# Fitting a minibinder to Hfq

This site on Hfq, an RNA-binding protein from Bacillota, posed a mixed chemical problem. A binder had to cover hydrophobic side chains on a helix and nearby loops while also satisfying polar backbone groups, which give up hydrogen bonds to water when buried.

Target sequence: MQNKINLQDNFLTRARRGKLNVTVFLMNGYQLRGVIAGFDPFVVVLMTDNKQQVIYKHAISTIVPERALELEAAVD

Starting minibinder, 73 residues: SPAERLEAYLRRSEEAIRRGDPAALVRLLEEVAREFSPEDARRLARRVVRIWLRESGWFDLAFLDAAERVINQ

Computed backbone of the complex, before any changes:
């Protein structure tokens, strides 16, 4: 039915499933490092040292994975 | 001309990608959505995403959301 692409969801899903370490840069200039454990339309859950941190997507500036994440197959 | 405007947006997008400025990309995508037909806006947004995938190592959720909106309209 729906032939829409979903870039954000694809990135977050791949990072979560791959247990990829990321650096989350916050709008206030702080950084958090960890693995994305979950997400929904409003938040990202980051696991750091066995603590869950719930971060509003609005507070996130960028997310930089520790290694390149290929999205080409998911975008095509 | 429409073609010249499209090329100007592409050049601005490449520059913003290379300097790591996702806020500029969001603004560019919003401008494109207002100024071009849906078909042209989708085509430009897809090109911007492809350039970004090739040249960047960063993911900005607002940029991805803006690009999705234009491509999926």
């Amino acid at each position: 039915m729906q032939n829409k692409i979903n870039l954000q969801d694809n990135f977050l899903t791949r990072a979560r499933r791959g247990k990829l370490n990321v650096t989350v840069f916050l709008m206030n200039g702080y950084q958090l490092r960890g693995v994305i454990a979950g997400f929904d339309p409003f938040v990202v859950v980051l696991m750091t040292d066995n603590k869950q941190q719930v971060i509003y997507k609005h507070a996130i500036s960028t997310i930089v994975p520790e290694r390149a994440l290929e999205l080409e197959a998911a975008v095509d | 001309s429409p073609a010249e405007r499209l090329e100007a947006y592409l050049r601005r997008s490449e520059e913003a990608i290379r300097r790591g400025d996702p806020a500029a990309l969001v603004r560019l995508l919003e401008e494109v959505a207002r100024e071009f037909s849906p078909e042209d806006a989708r085509r430009l947004a897809r090109r911007v995403v492809r350039i970004w995938l090739r040249e960047s190592g960063w993911f900005d959720l607002a940029f991805l959301d803006a690009a999705e909106r234009v491509i999926n309209q």

All structures and binding effects described here were computed, and none was measured. Each design was made from and compared with the best one so far, called the reference.

## Design 1: R50M

Binder R50, in helix 3, only grazed target D76. According to the prediction, R50M made the binder worse at holding the target. No reliable pose emerged, and the change was dropped. Losing a positive charge near an aspartate may have mattered.

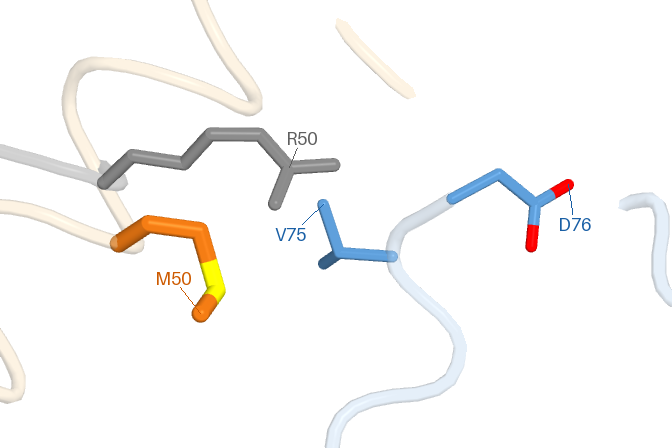
R50M is shown near target V75 and D76, with the old side chain gray, the new one orange and target residues blue. In every panel, a dashed line is a polar contact in that particular model; the description keeps to bonds found in a majority of the models.

## Design 2: F59L and N72M

Binder loop residue F59 lay against target F11, P65 and L71, its backbone hydrogen-bonded to that of target I63. Binder N72, in helix 4, touched target K4 and I5 and bonded to the latter's backbone. Predicted binding strength seemed lower than for the reference, which stayed. The pose was uncertain, but lost aromatic surface or the lost amide could have been responsible.

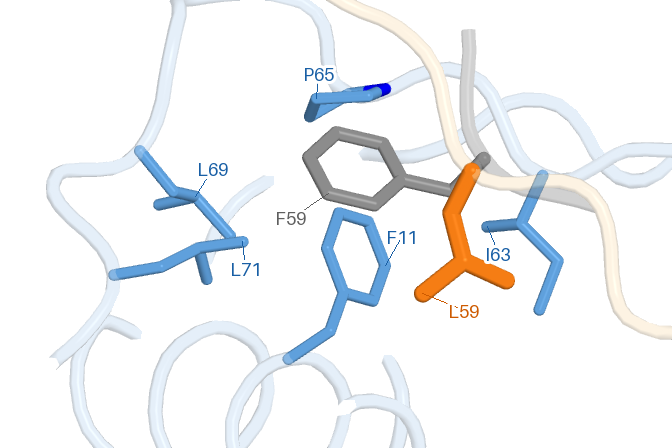
F59L is shown with target F11, I63, P65, L69 and L71.

## Design 3: A67L and E68K

In binder helix 4, A67 brushed target L7, while E68 touched target N6 and L7 and hydrogen-bonded to the backbone of L7 and Q8. Once both changes were made, the binder was predicted to bind more loosely, and neither was kept. The model could not place it reliably. Lysine cannot accept hydrogen bonds from backbone NH groups, a plausible cost, though the leucine may also have contributed.

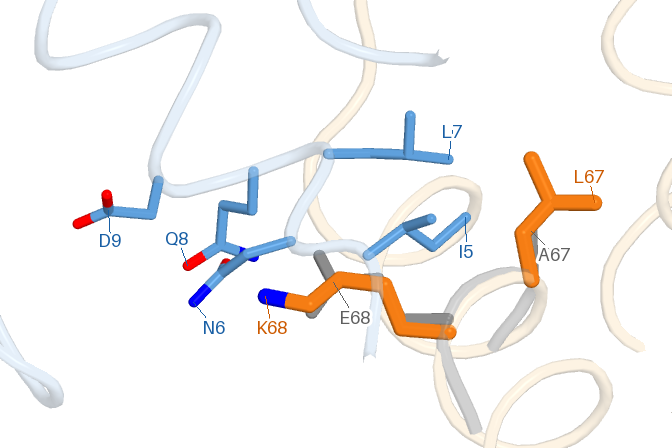
E68K and A67L, laid onto the earlier design's pose, appear with target I5, N6, L7, Q8 and D9.

## Design 4: F59D and I71W

Binder F59 covered target F11, P65 and L71, and binder I71, in helix 4, rested on target I5. With these changes, the modelled complex seemed more loosely bound, so the reference stood. No dependable pose resulted. Aspartate probably suited the hydrophobic patch poorly, but its effect could not be separated from tryptophan's bulk.

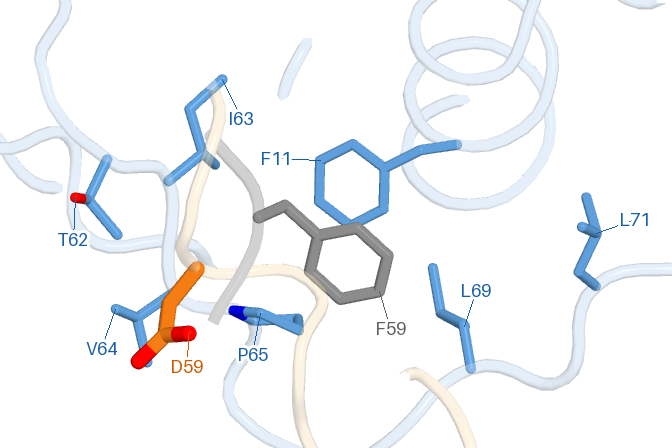
F59D is shown with target F11, T62, I63, V64, P65, L69 and L71.

## Design 5: R47E and E68Q

Binder R47, in helix 3, had no lasting target contact, whereas E68 bonded to the backbone of target L7 and Q8. The binder bearing both changes outperformed the reference in the prediction and replaced it.

Binder E47 also stayed clear of the target, and Q68 kept the packing and backbone bond at target L7, so a neutral amide could serve there. Elsewhere, binder W58 reached target T62 and V64, and binder L61 paired its backbone with target S61. Closer pairing along this strand may have helped, but neither change could be credited alone.

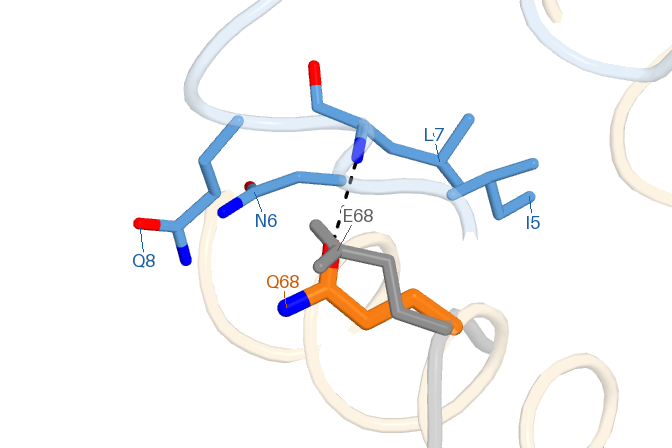
E68Q is shown with target I5, N6, L7 and Q8.

## Design 6: L61F

Binder L61, in helix 4, sat against target Q8 and I60 and shared a backbone hydrogen bond with target S61. The model suggested that L61F left affinity far higher than before, and this design became the reference.

F61 kept those interactions and also packed against target K57, S61 and I63. The broad ring probably filled the space between the target's helix and strand better than leucine. Binder F59 shifted from target P65 and L71 to L7 and Q8, binder R50 met target E72, and binder Q68 lost its packing against target L7.

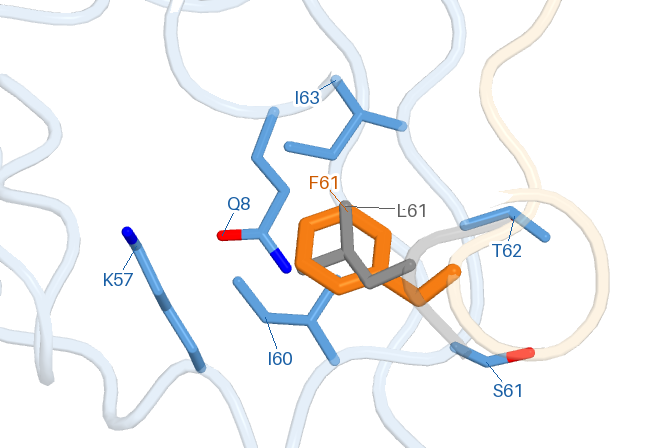
L61F is shown with target Q8, K57, I60, S61, T62 and I63.

## Design 7: L10V and A67V

Neither binder L10, in helix 1, nor A67 consistently touched the target. According to the prediction, the pair made the binder far worse at holding Hfq, and it was discarded. The pose was unresolved, and contacts offered no explanation. Valine branches close to the backbone and might have destabilized either helix.

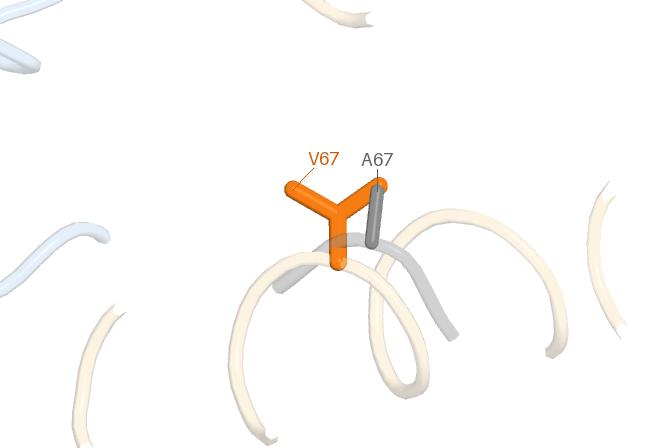
A67V is shown with no target residue close enough to draw.

## Design 8: L10V

This design changed only binder L10, which lay outside the interface. Computed binding strength seemed lower than for the reference, which was retained. V10 likewise made no persistent contact, so the effect was presumably indirect, perhaps through the binder's internal packing.

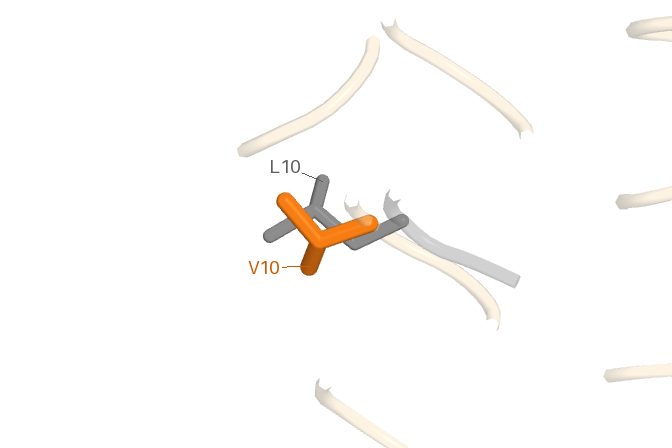
L10V is shown with no target residue near enough to include.

## Design 9: Q68I and Q73N

Binder Q68 touched target I5 and N6 and bonded to the backbone of target L7, while the binder's terminal Q73 had no stable contact. With both replaced, the binder was expected to bind far more loosely, and the pair was rejected. No trustworthy pose remained. Isoleucine's side chain cannot hydrogen-bond, making position 68 the likelier, though unproven, cause.

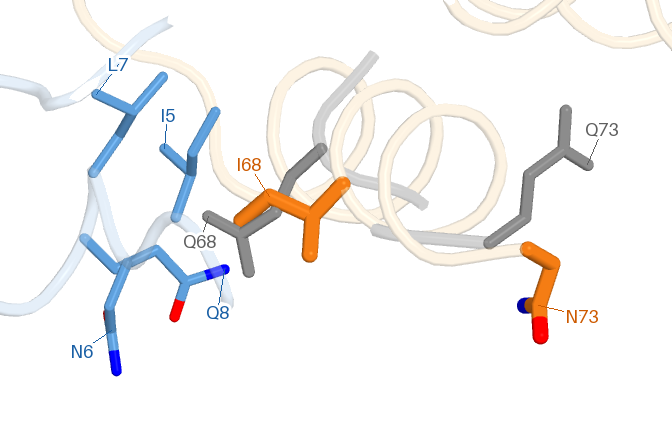
Q68I and Q73N are shown with target I5, N6, L7 and Q8.

## Design 10: A67V

Binder A67 sat in helix 4 without a regular target partner. With A67V alone, the modelled complex seemed far more loosely bound, so alanine stayed. The pose was uncertain, but this change could by itself account for a loss like that of design 7. The position may have needed a small, helix-favoring residue.

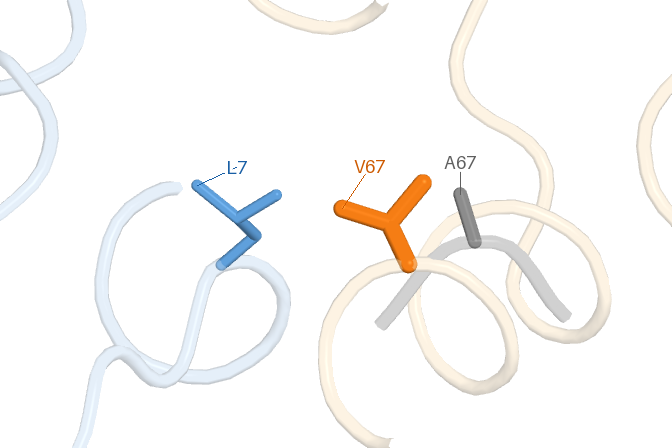
A67V is shown with target L7.

## Design 11: V49I

Binder V49, in helix 3, nestled against target L7 and V75. The binder bearing V49I fell far short of the reference in the prediction and was set aside. It had no settled pose. One extra carbon may have overfilled an already snug contact.

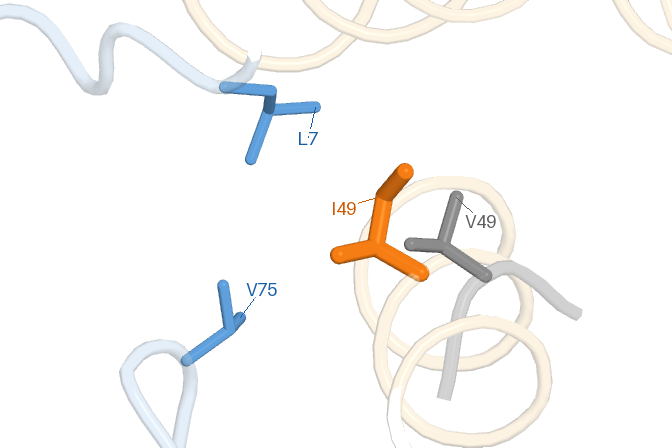
V49I is shown with target L7 and V75.

## Design 12: F59E and D60E

In the binder's loop, F59 contacted target L7, Q8 and F11 and paired backbones with target I63, while D60 touched target T62. The model suggested that these changes left affinity far lower than before, and neither was kept. The pose was unreliable. As in design 4, a charge facing hydrophobic residues was a likely cost, but again it was not tested alone.

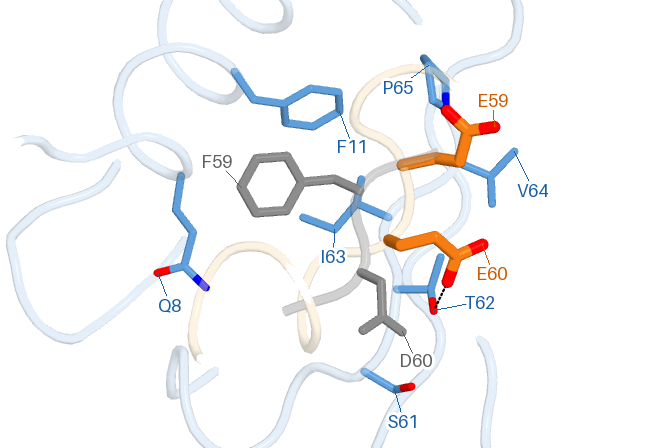
F59E and D60E are shown with target Q8, F11, S61, T62, I63, V64 and P65.

## Design 13: L25V and V49I

Binder L25, in helix 2, had no sustained target contact, while V49 met target L7 and V75. According to the prediction, the pair made the binder far worse at holding the target, and the reference stood. No clear pose emerged. V49I had done similar harm alone, and L25V did not rescue it.

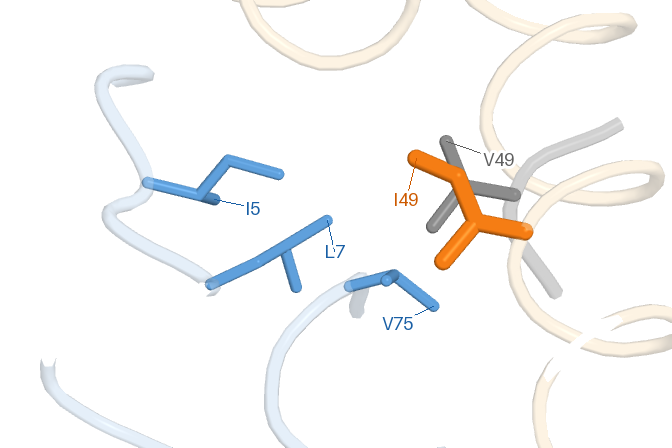
V49I is shown with target I5, L7 and V75.

## Design 14: L64I and Q68M

Binder L64, in helix 4, leaned on target L7, whose backbone bonded to binder Q68. Predicted binding strength seemed far lower than for the reference, and both changes were dropped. The binder's placement was doubtful. Losing the amide, adding a branch near the helix backbone, or both could explain the result.

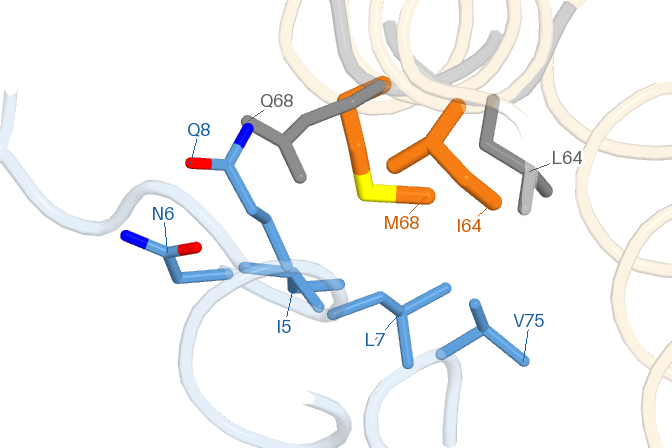
Q68M and L64I are shown with target I5, N6, L7, Q8 and V75.

## Design 15: V49A and L53Y

In binder helix 3, V49 touched target L7 and V75, and L53 touched target L71 and E72. Once both were changed, the binder was predicted to bind far more loosely, so the reference remained. The pose was undetermined. Alanine may have left a gap, or tyrosine may have crowded the target.

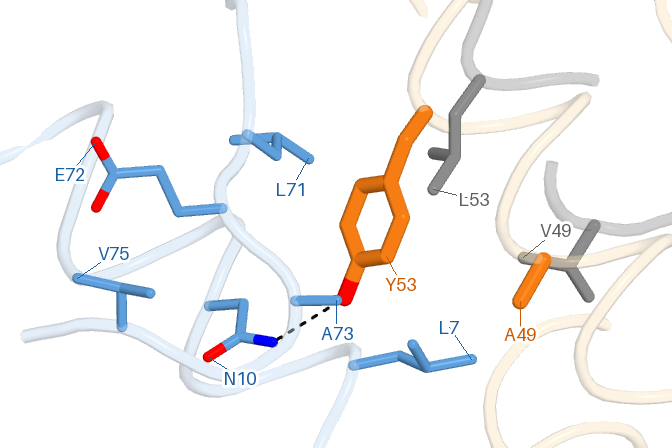
L53Y and V49A are shown with target L7, N10, L71, E72, A73 and V75.

## Design 16: R54Q and Q73F

Binder R54, in helix 3, lay against target E72, while binder Q73 had no lasting partner. With these changes, the computed complex seemed far more loosely bound, and neither was carried forward. No convincing pose formed. Removing a positive charge beside glutamate plausibly hurt, although the new phenylalanine could not be cleared.

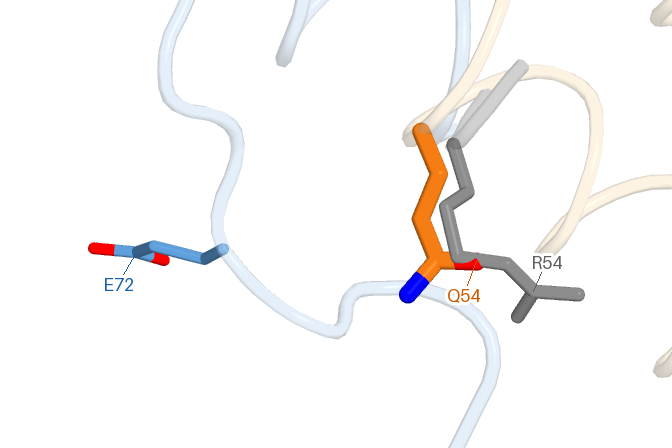
R54Q is shown with target E72.

## Design 17: L10V and L64A

Binder L10 lay outside the interface, and L64 rested on target L7. The binder bearing both changes outperformed the reference in the prediction and took its place.

V10 still had no regular contact, and A64 still touched target L7. Binder D60 gained a hydrogen bond to target T62, while binder R50 left target E72 and binder W58 left target T62 and V64. Only L64A distinguished this design from design 8, so it earned the credit, at least alongside V10. Alanine may have steadied the helix or let it settle closer.

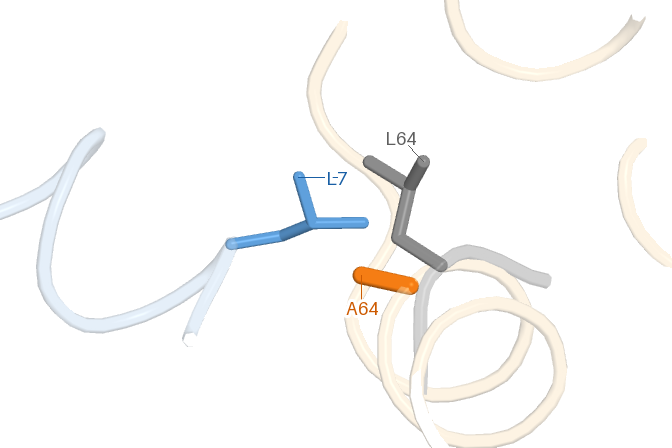
L64A is shown with target L7.

## The resulting binder

Design 17 was the best overall, carrying L10V, R47E, L61F, L64A and E68Q. It was predicted to bind far better than the start, with a confidently modelled interface.

Final sequence: SPAERLEAYVRRSEEAIRRGDPAALVRLLEEVAREFSPEDARRLAREVVRIWLRESGWFDFAFADAAQRVINQ

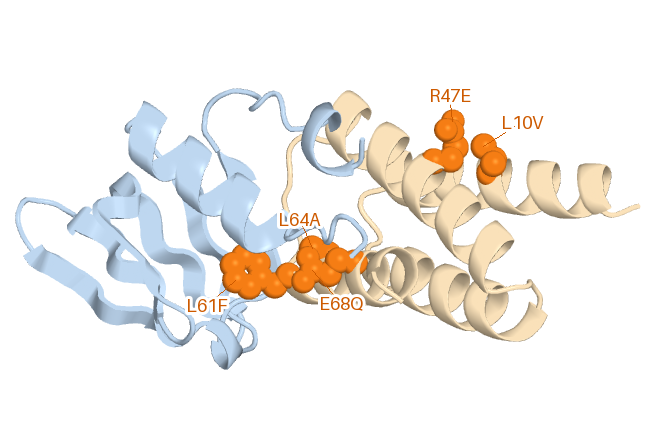
The whole final complex is shown with the target pale blue, the binder pale orange and side chains differing from the start as orange spheres.

## What this target wants from a binder

The predictions favored aromatic rings at binder positions 59 and 61, the first covering target L7, Q8 and F11 and the second target Q8, K57, I60 and I63. Their backbones paired with target I63 and S61, and binder D60 between them bonded to target T62.

Around target L7, the preferred binder residues were compact: valine at 49 and alanine at 64 and nearby 67. Binder amides Q68 and N72 satisfied the backbone of target L7 and I5, while hydrophobic binder L53 and I71 covered target L71 and I5, respectively. At the acidic edge, binder R50 and R54 formed salt bridges with target D76 and E72, and binder R46 bonded to the backbone of target V75.

The predictions argued most directly against extra bulk at binder positions 49 and 67 and against methionine in place of R50. With less certainty, because the changes came in pairs, they also disfavored acidic residues at 59, hydrophobic or positive residues at 68, and loss of the charge at 54.